The target is the cell division protein FtsZ from Avibacterium: MNDTLLISVLGIGTYGTKALHMIMDKMQKNDQDDMFITAPNSNEFAFYAIDNDKDVLNSSNAQDSLLLSDELNQESLADQQVEEKLCQMVGDSDFVILVSAVGGNTSSMVIAAVAERLNAMKIPMAAVVVKPFDFEGQKRINNAEIAISKLEKLVTTLKVLNNNEVIAKTDNQPSKQLFAQADSELVEFVLSFSEKHFIA

The starting binder is a nanobody, numbered sequentially along its chain: EVQLVESGGGLVQAGGSLRLSCAASGFTYRRNQTYWYRQAPGKQRVVVASISSNGYTLYSNSVKGRFTISRDNAKNTVYLQMNSLKPEDTAVYYCAREDRRGRSFEFHWGQGTQVTVSS

All structures and outcomes described here are computed by a structural model, so they are plausible predictions that no measurement has checked.

## Round 1: S53I

Is S53I positive, negative or null for affinity? Negative, the model predicts.

In the binder's CDR2, Ser53 rests against target Asp92 and hydrogen-bonds to it through both backbone and side chain. The variant cannot be placed reliably on the target. Isoleucine has no hydroxyl to offer the carboxylate, which probably explains the loss. The starting design remains the incumbent, the best design so far.

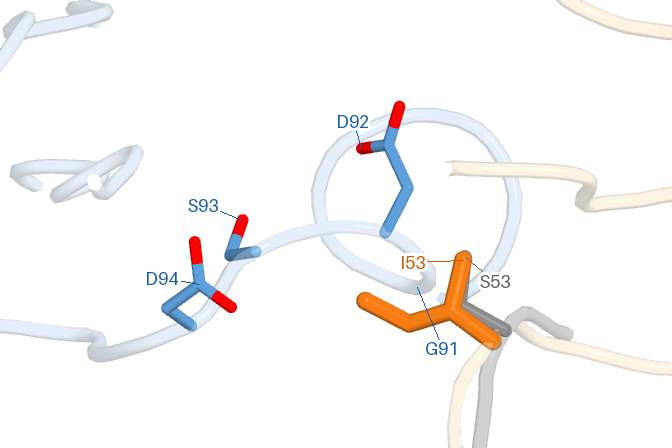
S53I, with the old side chain in gray, the new one in orange, and target Gly91, Asp92, Ser93 and Asp94 in blue. These views use one predicted model apiece and draw its polar contacts as dashes; the description keeps to bonds found in a majority of the models.

## Round 2: N54F

Does the N54F variant gain or lose affinity? It is predicted to lose affinity.

Asn54, also in CDR2, hydrogen-bonds to the backbone of target Met121 and Lys122. A phenyl ring cannot make those bonds and needs more room. Either could matter, but the variant has no dependable pose to inspect.

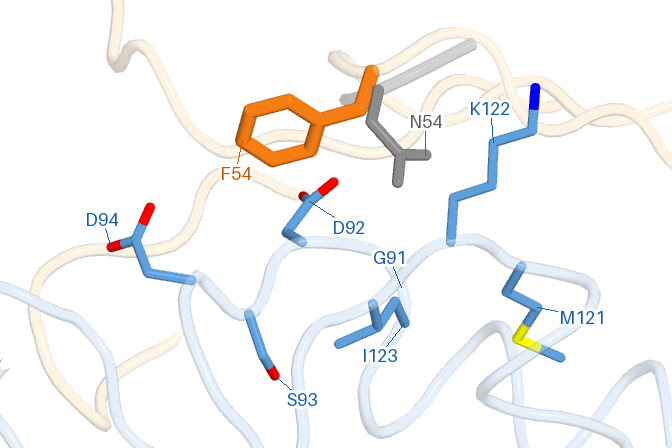
N54F laid onto the incumbent's pose, near target Asp92, Met121 and Lys122.

## Round 3: N54S

Which way, if any, does N54S move binding? Downward: modelled binding deteriorates.

Serine is small and polar, yet the binder's placement is again uncertain. Since both a larger and a smaller residue fare worse, asparagine may have just the reach and amide chemistry that the target backbone needs.

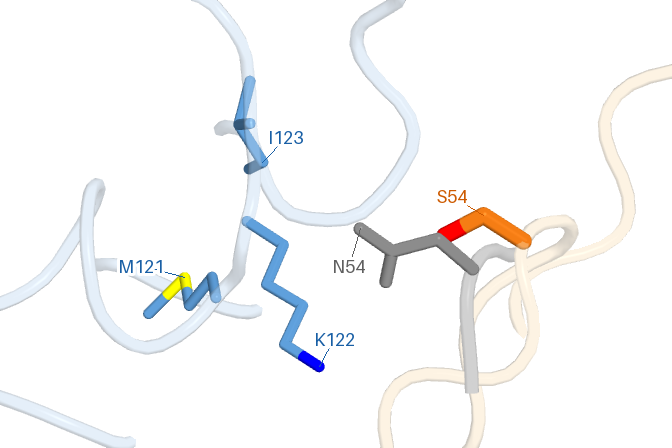
N54S beside target Met121, Lys122 and Ile123.

## Round 4: Y56W

Would Y56W bind any differently from the incumbent? Yes, more weakly, by prediction.

Tyr56 of CDR2 lies against target Ala120 and Met121 and hydrogen-bonds to Glu83. Tryptophan stays aromatic but is bulkier and lacks the hydroxyl. No convincing complex emerges, suggesting that this site prefers a single ring with a polar tip.

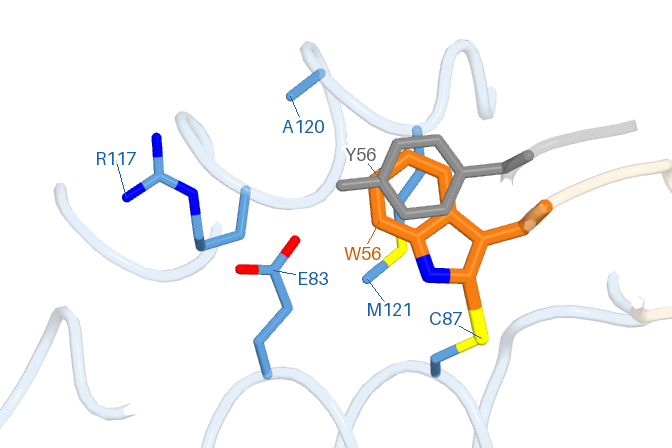
Y56W among target Glu83, Cys87, Ala120 and Met121.

## Round 5: R103E

Does R103E make this a weaker binder? Yes, it is expected to be weaker.

Arg103 in CDR3 leans on target Phe47 and Gln63, and its backbone bonds to Gln63. Glutamate shortens the side chain and reverses its charge, perhaps spoiling that packing, though the variant's pose is too uncertain to tell.

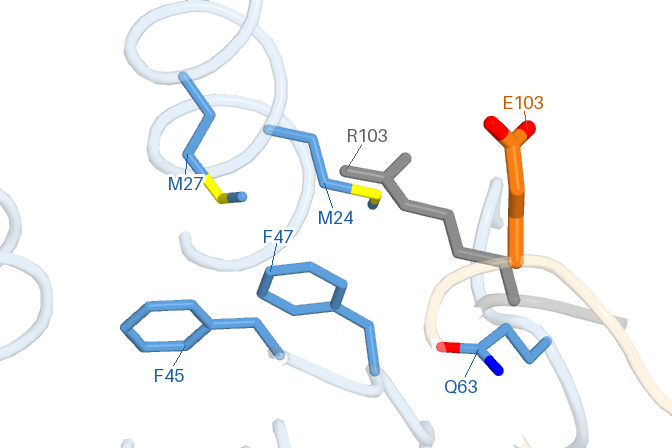
R103E near target Phe45, Phe47 and Gln63.

## Round 6: R30D

True or false: R30D would outperform the incumbent? False, it is predicted to underperform.

Arg30 in CDR1 touches target Asn2, bonds to the backbone of Thr4 and forms a salt bridge with Asp94. The model finds no settled arrangement for the variant. A likely cause is that aspartate turns attraction to Asp94 into repulsion.

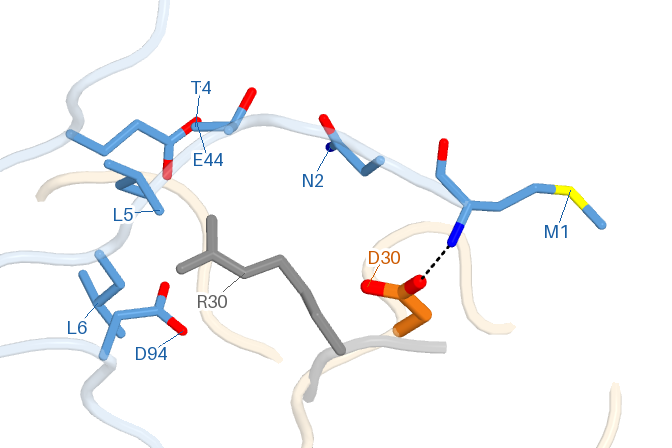
R30D near target Asn2, Thr4 and Asp94.

## Round 7: R31G

How would you rate R31G for affinity: positive, negative or null? Negative, according to the model.

Arg31 of CDR1 sits against target Leu6 and pairs with the charge of Glu44. Glycine leaves no side chain for either job and may also loosen the loop. The variant's position on the target is unresolved.

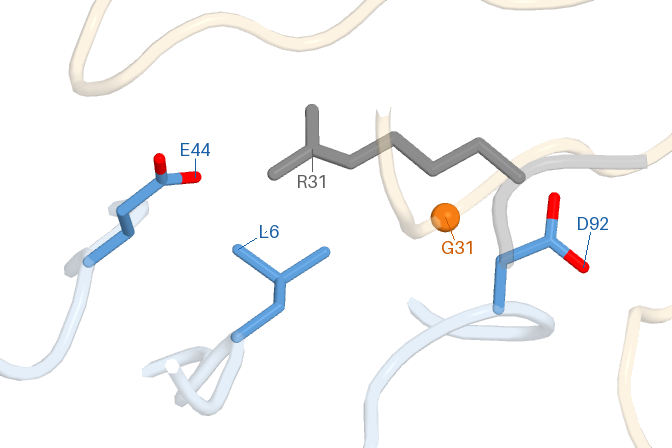
R31G with target Leu6, Glu44 and Asp92.

## Round 8: L58V

Does L58V gain or lose affinity for the target? Neither; predicted affinity is about the same.

Leu58 in CDR2 contacts target Glu83 and Glu84 along a helix. Valine keeps both contacts and adds Cys87. Elsewhere, binder Arg31 gains a bond to the backbone of target Asp92, and binder Asn61 settles against target Gln80. These additions bring no clear advantage, so the incumbent keeps leucine.

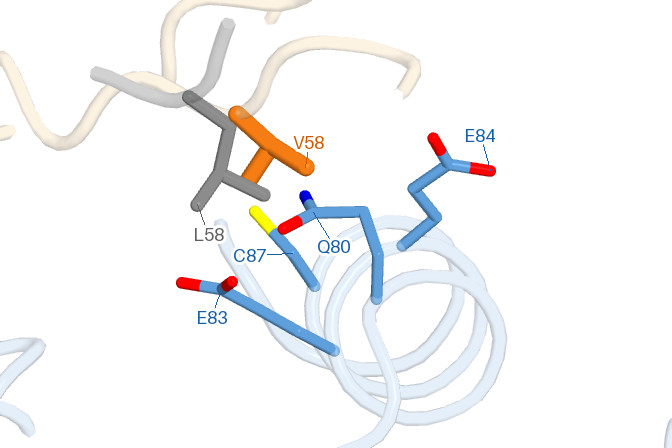
L58V beside target Gln80, Glu83, Glu84 and Cys87.

## Round 9: L58N

In which direction, if any, does L58N shift binding? Predicted binding goes down.

Asparagine is close to leucine in size but polar, and it yields no trustworthy pose. Given that valine is tolerated, the position seems to want a nonpolar group against the carbon stems of the target's glutamates.

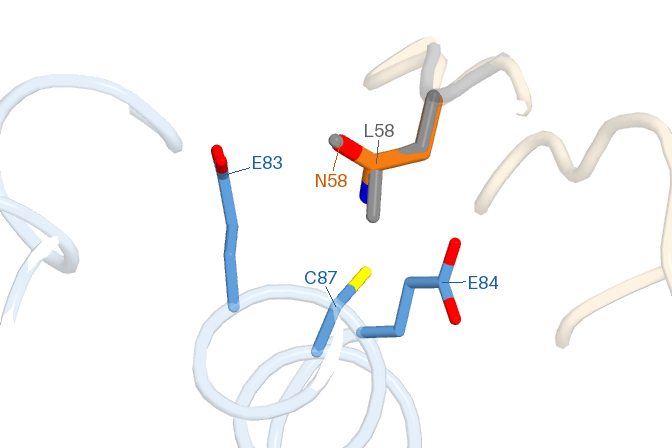
L58N laid onto the incumbent's pose, beside target Glu83, Glu84 and Cys87.

## Round 10: Q33E

Would Q33E change how tightly the binder holds the target? Yes, the computed binding is weaker.

Gln33 in CDR1 bonds to the backbone of target Cys87, lies over Gly91 and Asp92, and bonds to Asp92 through its own backbone. Glutamate has nearly the same shape, but its side chain cannot donate a hydrogen bond and would bring negative charge near Asp92. That may be why the model cannot place it securely.

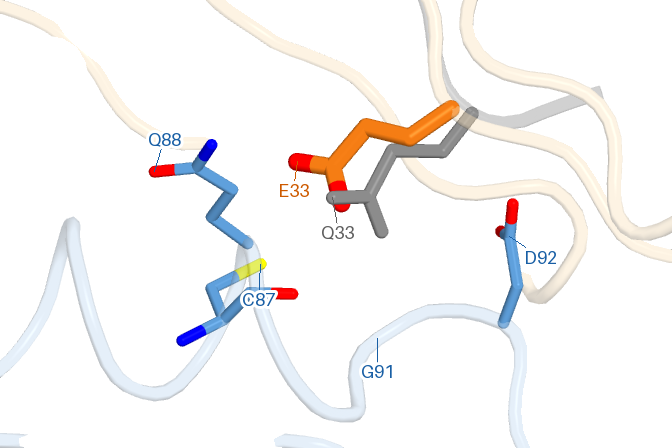
Q33E laid onto the incumbent's pose, with target Cys87, Gln88, Gly91 and Asp92.

## Round 11: R101Y

Does R101Y weaken the binder? Yes, in the prediction it does.

Arg101 of CDR3 only grazes target Glu44, yet with tyrosine there the complex becomes uncertain. The contacts do not explain this result.

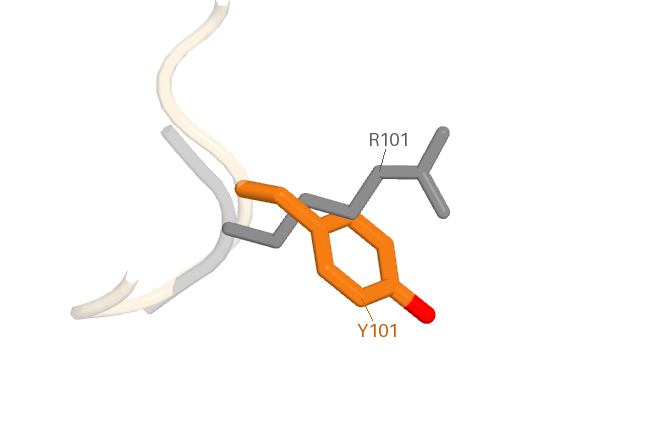
R101Y, with no target residue close enough to be drawn.

## Round 12: Q33S

Is it true that Q33S would bind better than the incumbent? No, it is expected to fall short.

Serine avoids glutamate's charge but gives no reliable pose either. It is probably too short to reach the backbone of target Cys87. Together, the two swaps suggest that binder position 33 needs both length and a hydrogen-bond donor.

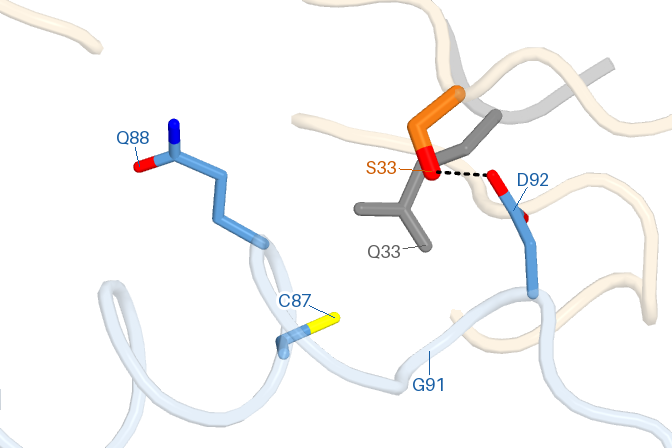
Q33S near target Cys87, Gln88, Gly91 and Asp92.

## Round 13: R31K

Is the effect of R31K on affinity positive, negative or null? The predicted effect is negative.

Lysine retains the charge that could pair with target Glu44, as well as a carbon chain for Leu6, but no firm binding mode appears. Charge alone seems insufficient, and arginine's longer reach or flat guanidinium group may matter.

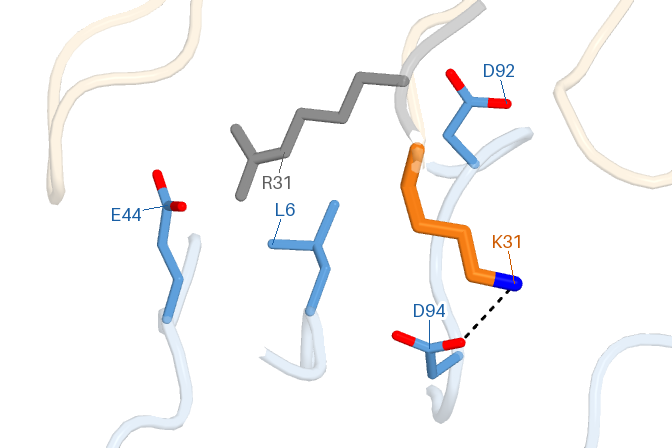
R31K with target Leu6, Glu44, Asp92 and Asp94.

## Round 14: R31N

Does R31N bring a gain or a loss of affinity? A loss, as modelled.

Asparagine can donate hydrogen bonds but is short and neutral, so it cannot replace the salt bridge to target Glu44. Its pose is doubtful too. Glycine, lysine and asparagine all point to a need for arginine's combination of length, charge and shape. The starting design is still the incumbent.

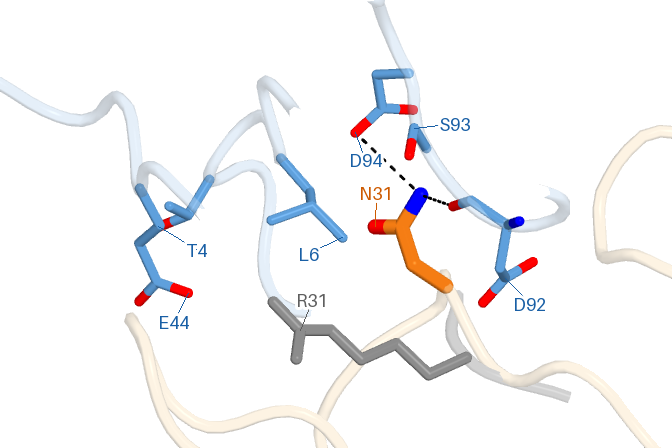
R31N near target Thr4, Leu6, Glu44 and Asp94.

## Round 15: G102S

Which way, if any, does binding move with G102S? Upward: predicted binding improves.

The backbone of Gly102 in CDR3 bonds to target Glu44, whereas serine makes no consistent contact with the target. Meanwhile, binder Glu98 comes to rest on target Gln88 and no longer sits close to the like charge of target Asp92. The benefit is probably indirect, with the less flexible serine favoring a loop shape that eases repulsion. The G102S variant becomes the incumbent.

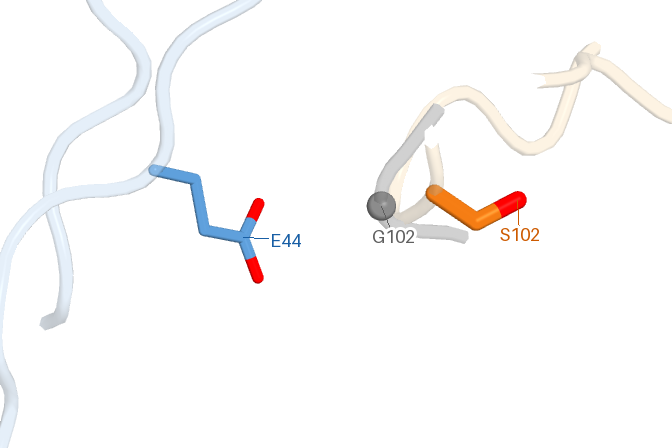
G102S with target Glu44.

## Round 16: Y35W

Would adding Y35W make binding any different from the incumbent's? Yes, it is predicted to be far stronger.

Tyr35 in CDR1 lies against target Gln88, while tryptophan covers both Cys87 and Gln88. Its broader ring plausibly fits this helix surface more fully. The binder's framework residue Asn61 also gains packing and a backbone hydrogen bond with target Gln80. The swap is kept, making Y35W/G102S the incumbent.

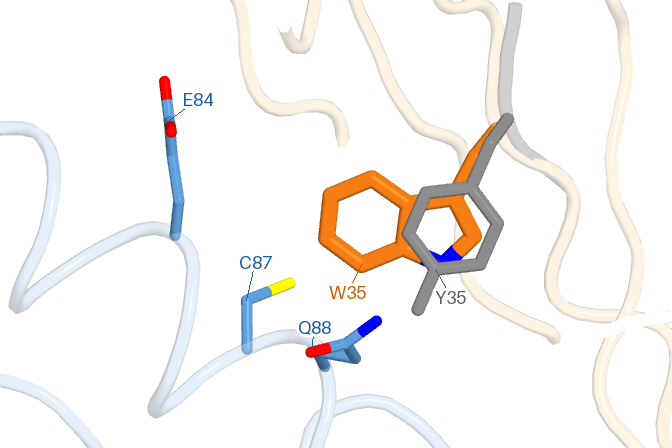
Y35W beside target Glu84, Cys87 and Gln88.

## Round 17: S53I

True or false: S53I, made on this new incumbent, would outperform it? False, its predicted binding is far worse.

Ser53's hydrogen bonds to target Asp92 disappear, and isoleucine instead presses on Asp92 and makes a backbone-to-backbone bond with Gly91. Binder Asn54 loses its bond to the backbone of target Met121, and binder Arg100 loses those to the backbone of target Gln88 and Met89. Binder Glu98 is again near target Asp92.

A new contact between binder Phe105 and target Gln88 does not compensate. Serine appears to help align the wider interface, and it stays.

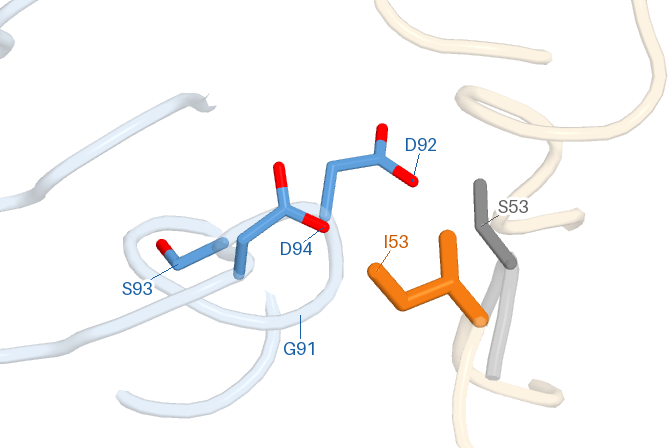
S53I in the Y35W/G102S design, near target Gly91, Asp92, Ser93 and Asp94.

## Round 18: E98K

Does E98K make for a weaker binder? No, predicted binding is essentially unchanged.

Glu98 in CDR3 only brushes target Gln88, while lysine nestles against it and bonds to its backbone. However, binder Arg100 loses its bonds to target Tyr48 and to the backbone of Gln88 and Met89. The gains and losses seem to cancel, and the incumbent stands.

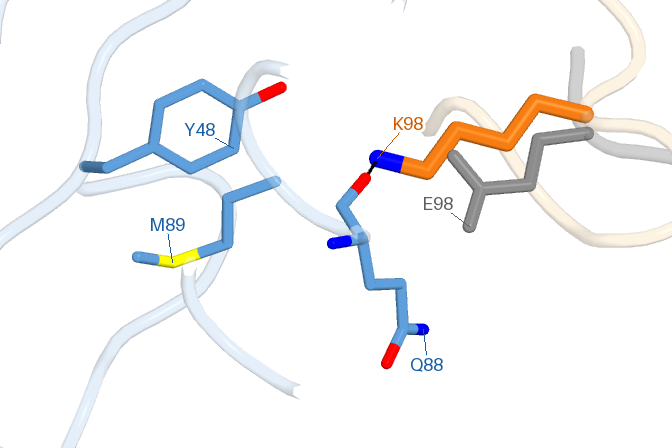
E98K near target Tyr48, Gln88 and Met89.

## What the predictions favor

The best design overall is Y35W/G102S: EVQLVESGGGLVQAGGSLRLSCAASGFTYRRNQTWWYRQAPGKQRVVVASISSNGYTLYSNSVKGRFTISRDNAKNTVYLQMNSLKPEDTAVYYCAREDRRSRSFEFHWGQGTQVTVSS

It is predicted to bind far better than the starting design, though the model is only moderately confident of its interface.

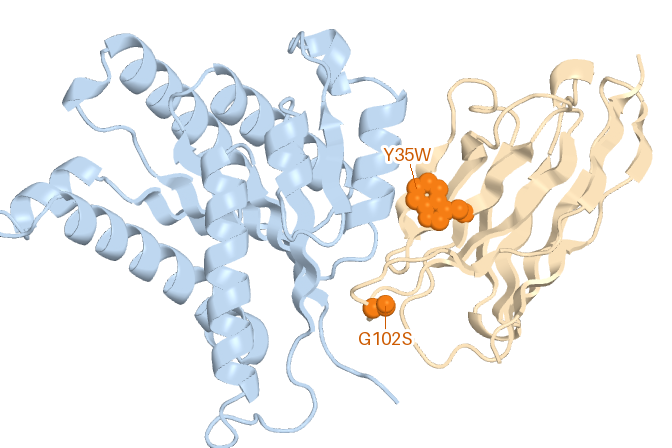
The whole final complex, with the target in pale blue, the binder in pale orange, and the Y35W/G102S side chains as orange spheres.

Against the target helix from Gln80 to Met89, the predictions favor aromatic and nonpolar side chains on the binder: a broad ring at Trp35, a ring with a hydroxyl at Tyr56, and leucine or valine at position 58. Binder Val47, Asn61, Arg100 and Phe107 also contact this helix, though no swap tests them.

Around target Asp92 and the backbone of Cys87 and Met121, the predictions favor the closely fitted polar side chains of binder Gln33, Ser53 and Asn54. They also favor arginine at binder positions 30 and 31, both of which pair with target Asp94 in the final model. In CDR3, Ser102 seems to help by shaping the loop.

The swaps to avoid, on these predictions, are those that put acids at binder positions 30, 33 or 103, replace Arg31, resize the fitted hydrogen-bonding residues, or make position 58 polar. Even a lightly engaged residue such as binder Arg101 may not be free to change.